# Designing a minibinder for an M10 metallopeptidase domain protein

The target is a peptidase M10 metallopeptidase domain-containing protein from unclassified Synechococcales, and the sequence here may cover just one domain. Its binding site combines helices and loops, with hydrophobic side chains interspersed among charged ones.

Target sequence: MLNLLYLDEYNLNPDYLETVLRHELGHVLGLGVIWDKRGNDLVDEDQALYRAETYAGQSYGELLGTGLPTAIPLDRDSLTHWDETLFDAELMTPNAEGIGDALPLSAMTISSLRDLGWRVNYGAAEAFSLGSDRP

Starting minibinder, 73 residues: SVIRVIEQFYNYPGDPKKSSNNEPPKFDFEDMEENYKKMLKRHPGLSDKIKKEIEEFLEMLKKDEEKLKKELQ

Backbone model:
């Protein structure tokens, strides 16, 4: 019964389905879930930071306007998402399942897939700006 | 639409690697399959059509990476 209600919601809200699928497929391809497994060593657990000297860290430095590889704040609860307060609407923040919201796929997330070993398409990156904690 | 969403994460059809000595060392298709099973538990209402599309995409990724690995020999 519950499964049928979800199917109807997805069919009535195609943008919601696309958002959910993009977020969940990120995890299927390893975002968050294998960042610190299989020899990846992408996360500093004590500081809740994704390491600066990575493709994702370089993309974050470009987002900041410095051009310097920069450690990326993570969600402290699980360390499997970008920090919600800083990155707010980015696809791989913890609250990406909101109905009707556009959740951009940033170059930072694309670069994290590249850090995991996937071949990626940066042409898919969407416009993204930092949340309220930044000037 | 769903297939286009899926392809946003992956550079398919495969561009040649610029460096043949730089293998992607650290993803594992068994982890990918486990992660997919967890996704299905979170979303038990996904239609069979969508599940088949995702499964075909994951199989394509596996075949494409096996082909690339063979070309790097």
């Amino acid at each position: 019964m519950l499964n049928l209600l979800y199917l109807d919601e997805y069919n009535l809200n195609p943008d919601y389905l696309e958002t959910v699928l993009r977020h969940e497929l990120g995890h299927v391809l390893g975002l968050g879930v294998i960042w610190d497994k299989r020899g990846n060593d992408l996360v500093d657990e004590d500081q809740a930071l994704y390491r600066a000297e990575t493709y994702a860290g370089q993309s974050y430095g470009e987002l900041l306007g410095t051009g310097l590889p920069t450690a990326i704040p993570l969600d402290r609860d699980s360390l499997t998402h970008w920090d919600e307060t800083l990155f707010d609407a980015e696809l791989m923040t913890p609250n990406a399942e909101g109905i009707g919201d556009a959740l951009p796929l940033s170059a930072m997330t694309i670069s994290s897939l590249r850090d995991l070993g996937w071949r990626v398409n940066y042409g898919a990156a969407e416009a993204f700006s930092l949340g309220s904690d930044r000037p | 639409s769903v297939i286009r969403v899926i392809e946003q994460f992956y550079n398919y059809p495969g561009d040649p690697k610029k460096s043949s000595n730089n293998e992607p060392p650290k993803f594992d298709f068994e982890d990918m399959e486990e992660n997919y099973k967890k996704m299905l538990k979170r979303h038990p209402g996904l239609s069979d059509k969508i599940k088949k599309e995702i499964e075909e995409f994951l199989e394509m990724l596996k075949k494409d990476e096996e082909k690339l690995k063979k070309e790097l020999q």

All structures and binding effects described here are computed predictions, not experimental findings.

Initially, binder helix 1 lies against target R22, L29 and the loop around W118. Helix 2 meets target E24, V28 and R38, while helix 3 reaches from target L17 to R119. Each trial mutates the reference, the best design so far, beginning with this one. Mutations always belong to the binder, and target residues are identified as such.

## The helices and the connecting loops

Q: What is the predicted effect of I6R/R42I on binding?

A: Negative. Binder R42 forms a salt bridge with target E24, which isoleucine only brushes. R6 loses the faint contact I6 makes with target L25. Removing the charge pair plausibly hurts, though either mutation could be responsible.

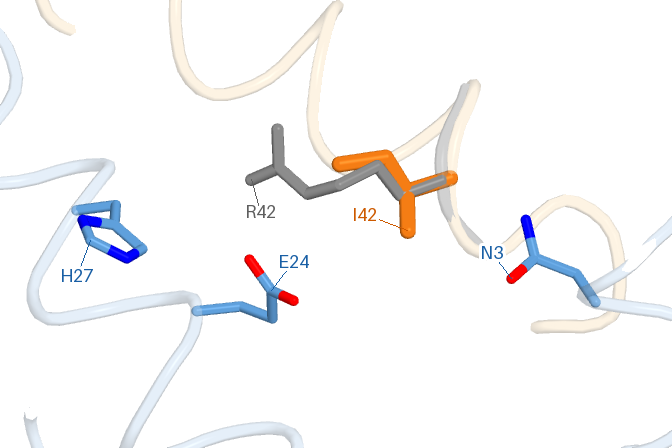
R42I beside target N3, E24 and H27, with the old side chain gray, the new one orange and target residues blue. Each close-up shows one of several predicted models, with close polar atoms joined by dashes; the discussion ignores those that don't recur across predictions.

Q: Does F29M/E65D give the target a stronger partner than the reference?

A: No, an equivalent one is predicted. Binder M29 sits more closely against target W118 than F29 does, while the shorter D65 loses the salt bridge to target R119. The changes may offset each other, or both may matter little.

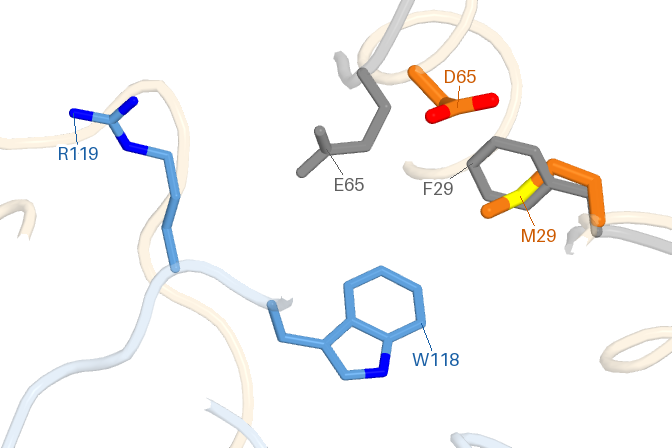
F29M/E65D with target W118 and R119.

Q: Is S47M/D64N an upgrade over the reference?

A: No, it is a large predicted downgrade. Binder S47 and D64 only graze target L7 and R119, respectively. The variant cannot be placed reliably on the target, and those slight contacts do not explain the drop.

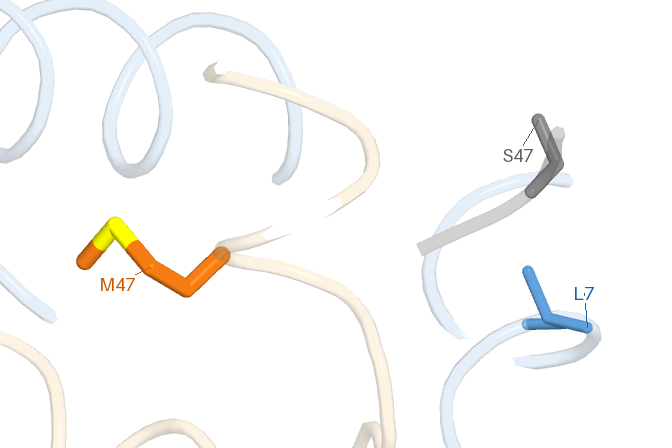
S47M near target L7, with the variant laid onto the earlier design's pose.

Q: Is V5Y/K26Y a help, a hindrance or neither for binding?

A: Neither, by prediction. Binder Y5 gains a hydrogen bond to target R22 as binder Q8 loses its own, perhaps an even exchange. Y26 gives up the lysine's contact with target N40 and only skims target L116.

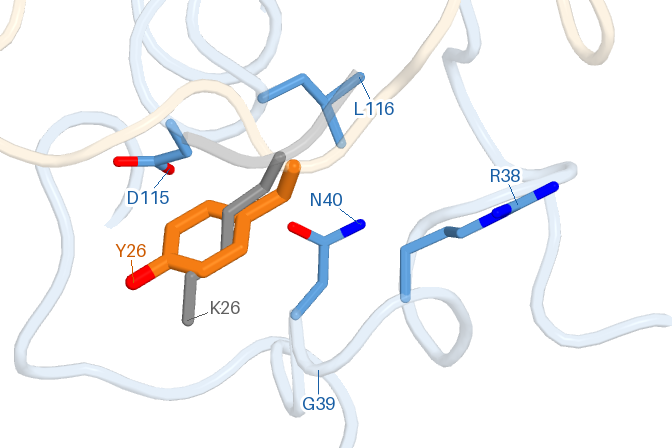
K26Y among target R38, N40, D115 and L116.

Q: What effect is F9W/K26N expected to have on binding?

A: Neutral. Binder W9 retains contact with target R22, L91, L105 and L113, loses target G26 and L29, and adds a backbone hydrogen bond with target N121. N26 hydrogen-bonds to target N40, where lysine simply rests. The larger ring seems to be accommodated, with no net gain for the pair.

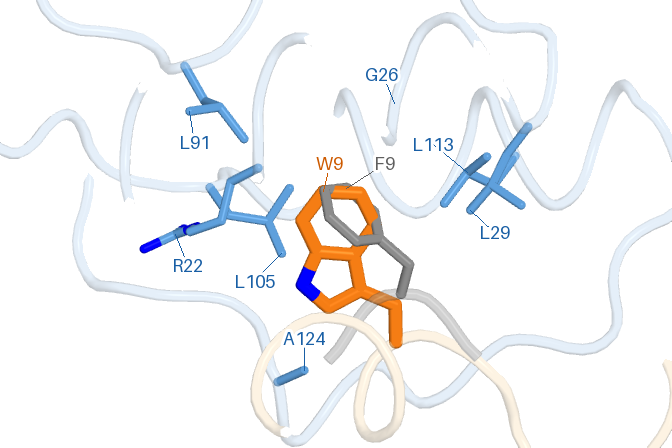
F9W surrounded by target R22, G26, L29, L91, L105 and L113.

## Around target V28 and the W118 loop

Q: Would Y36M/D64P make a stronger partner for the target?

A: No, a weaker one is predicted. In the reference, binder Y36 leans on target V28 and D64 hardly reaches target R119. The variant's placement is uncertain, so its contacts are unknown. Losing the ring could matter, as could putting proline, which lacks a backbone hydrogen-bond donor, inside helix 3.

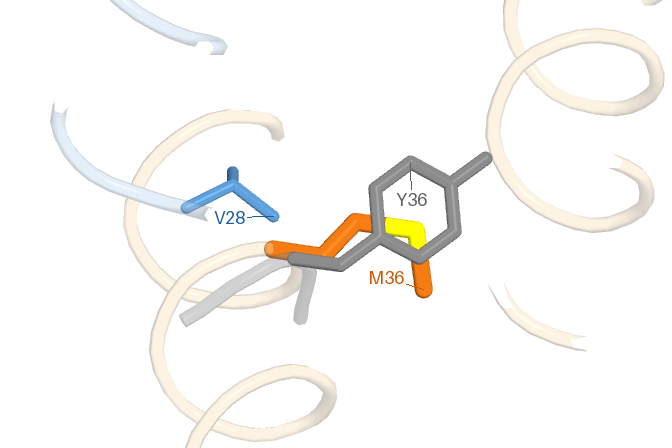
Y36M beside target V28.

Q: Does I6L/F27H upgrade binding?

A: No, it is modelled as a sideways move. Binder L6 fits more closely against target L25 than I6 does. H27 keeps the phenylalanine's contact with target W118 and adds target G117, suggesting that a more polar ring can serve here.

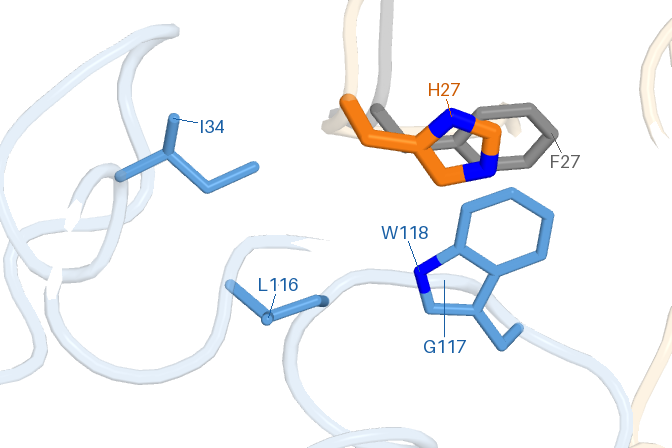
F27H with target I34, L116, G117 and W118.

Q: What is the verdict on F27V/D31Q: help, hindrance or neither?

A: Neither, really, for predicted binding. Binder V27 still reaches target W118 and also meets target I34. Q31 replaces the aspartate's salt bridge to target R38 with a hydrogen bond and packing, so a neutral polar partner may suffice.

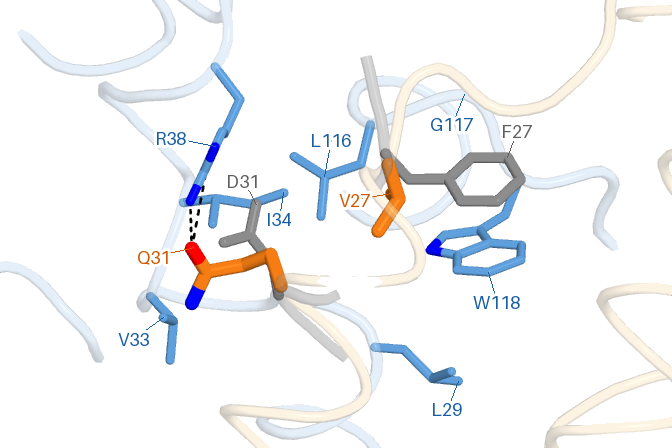
F27V/D31Q near target L29, I34, R38 and W118.

Q: How does S1G/N11G affect computed binding?

A: Neutrally. Binder position 1 makes little contact either way. G11 loses the asparagine's packing against target V120 and N121 and its backbone hydrogen bond with target R119. Those contacts appear dispensable in this setting.

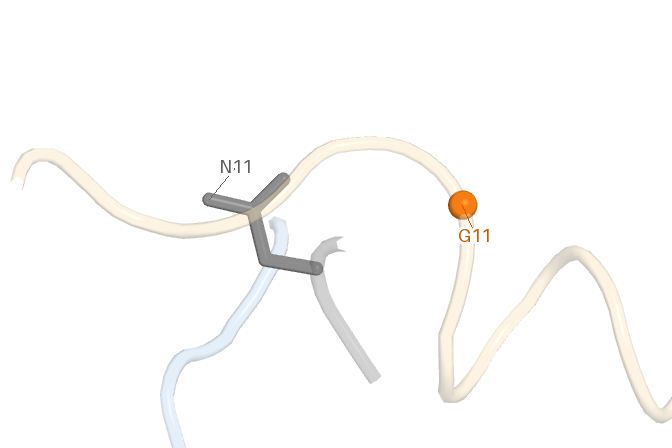
N11G, with the old binder laid onto the new pose and no target residue close enough to draw.

Q: Is Y36L/S47N an upgrade?

A: No, it is a predicted downgrade. Binder L36 scarcely reaches target V28, against which tyrosine sits, and N47 loses serine's slight contact with target L7. Both positions also feature in earlier setbacks, which suggests sensitivity, but neither is changed alone.

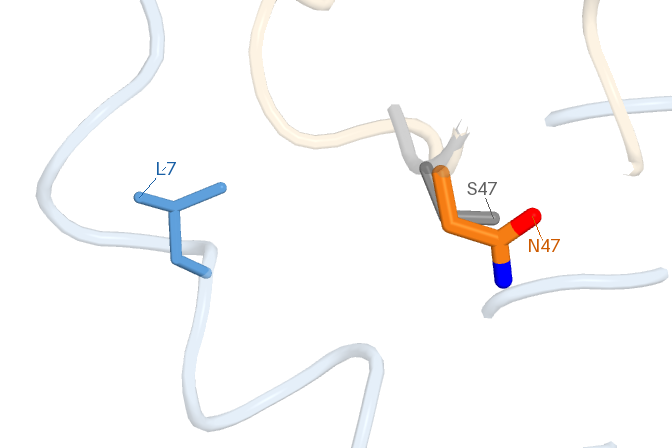
S47N beside target L7.

Q: Does K26E/D28N offer the target a stronger partner?

A: No, the prediction is an equivalent one. Reversing the charge at binder position 26 removes its contact with target N40, while position 28 stays at the fringe of target R38. Neither original side chain seems essential.

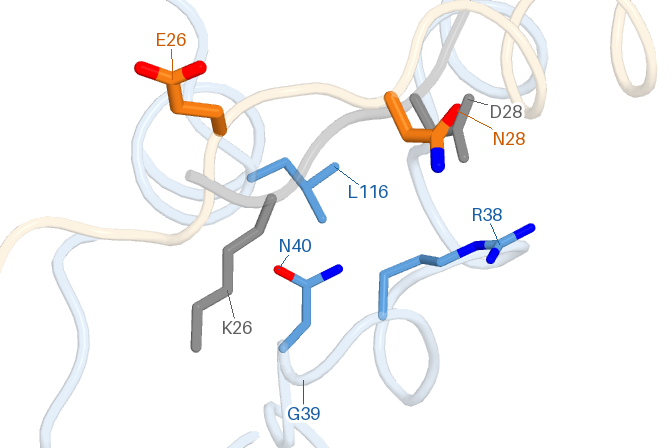
K26E/D28N with target R38, G39, N40 and L116.

Q: Is F27M/E65R a step up from the reference?

A: No, it is a step sideways in predicted binding. Flexible M27 trades target W118 for target L29, G30 and I34. R65 loses the salt bridge to target R119, as D65 does, again suggesting that this bridge contributes little.

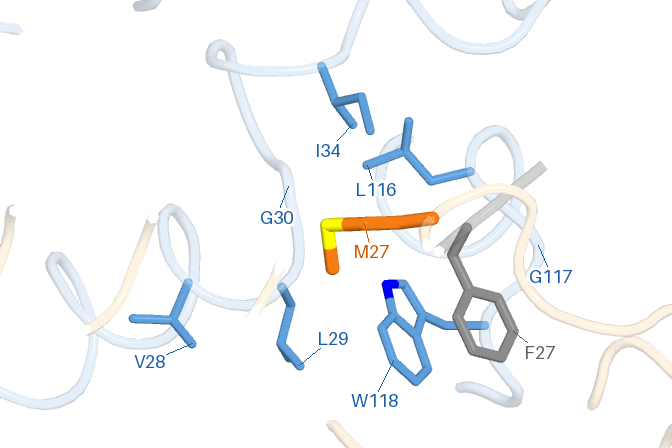
F27M among target L29, G30, I34 and W118.

Q: Does F9W/P13V help binding, hinder it or do neither?

A: It is predicted to help greatly, and the variant becomes the reference. Binder W9 hydrogen-bonds to the backbone of target R22 and nestles against target L25, G26, L29 and L105. Tryptophan offers a ring NH donor that phenylalanine lacks. V13 meets target W118, whereas P13 has no lasting contact, and binder N11 moves its hydrogen bonding from target R119 to N121.

Since F9W/K26N is neutral, tryptophan does not guarantee a gain. Removing proline may let helix 1 settle so that both side chains fit, but P13V is never tested alone.

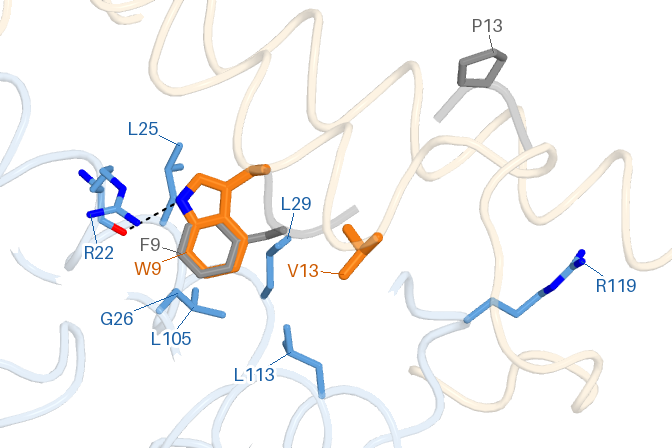
F9W/P13V with target R22, L25, G26, L29, L105 and L113.

## The binder's loops and the flanks of the site

Q: With F9W/P13V carried forward, what is the predicted effect of E23K/R42I?

A: Negative. Binder E23 hydrogen-bonds to target Y55 and pairs with target R114, and positively charged K23 does neither. I42 loses the salt bridge to target E24. Both trials containing R42I fare worse, which points toward that bridge without isolating it.

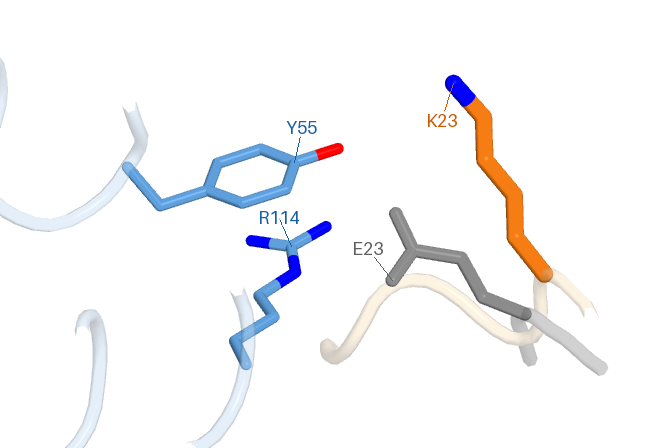
E23K near target Y55 and R114.

Q: Does N21P/F27H yield a stronger partner than the reference?

A: No, a comparable one is expected. Binder P21 loses the asparagine's hydrogen bonds to the backbone of target W118 and V120. H27 keeps target W118 but exchanges target L29 and I34 for G117. The bridge from binder E23 to target R114 also disappears. The contacts do not explain why these losses cost so little.

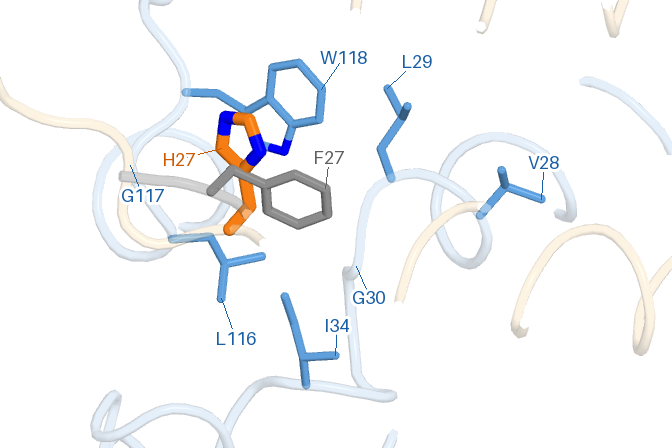
F27H beside target L29, I34, G117 and W118.

Q: Is H43F/E65H an upgrade for binding?

A: Yes, it is a predicted upgrade and becomes the reference. Binder F43 gives up histidine's hydrogen bonds to target Y10 and E24, but adds packing against target Y6 and Y10 to that with target V20 and E24. H65 lies against target W118, which E65 only brushes. More contact with aromatic surfaces may explain the gain, though the two contributions cannot be separated.

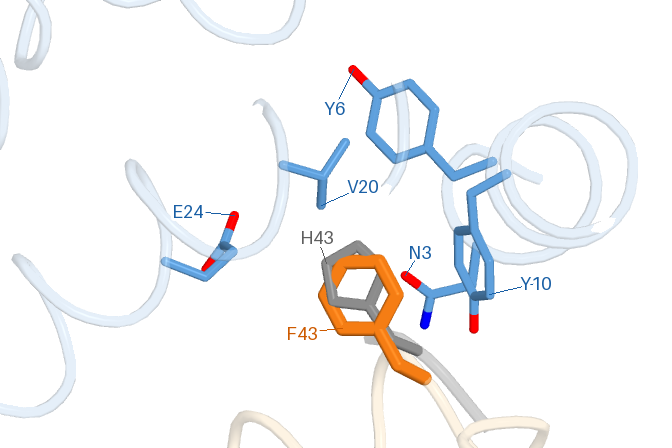
H43F among target Y6, Y10, V20 and E24.

## The interface as a whole

The best design carries F9W/P13V/H43F/E65H. Its interface is modelled with confidence, and its predicted binding is far better than that of the start.

Final sequence: SVIRVIEQWYNYVGDPKKSSNNEPPKFDFEDMEENYKKMLKRFPGLSDKIKKEIEEFLEMLKKDHEKLKKELQ

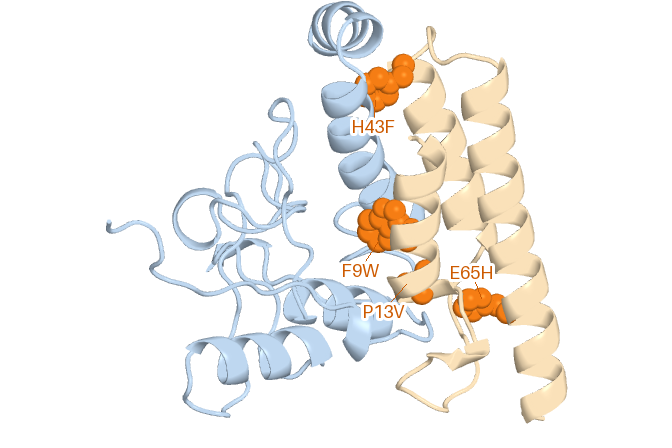
The final complex, with the target pale blue, the binder pale orange and side chains that differ from the start as orange spheres.

The predictions favor a binder that covers the target's hydrophobic and aromatic surfaces. In helix 1, that means tryptophan at position 9, near target L25, L29 and L105, together with valine at 13 against target L113 and W118. They also favor phenylalanine at 43 beside target Y6 and Y10, together with histidine at 65 against target W118.

On the evidence of paired mutations, they favor keeping binder R42 opposite target E24, aromatic Y36 and small S47. Binder positions 26 and 27 accept varied side chains. Changes to avoid are those accompanying weaker predicted binding: removing the charge at 42, placing positive residues at 6 or 23, replacing the ring at 36, enlarging 47, or swapping D64 for proline or asparagine.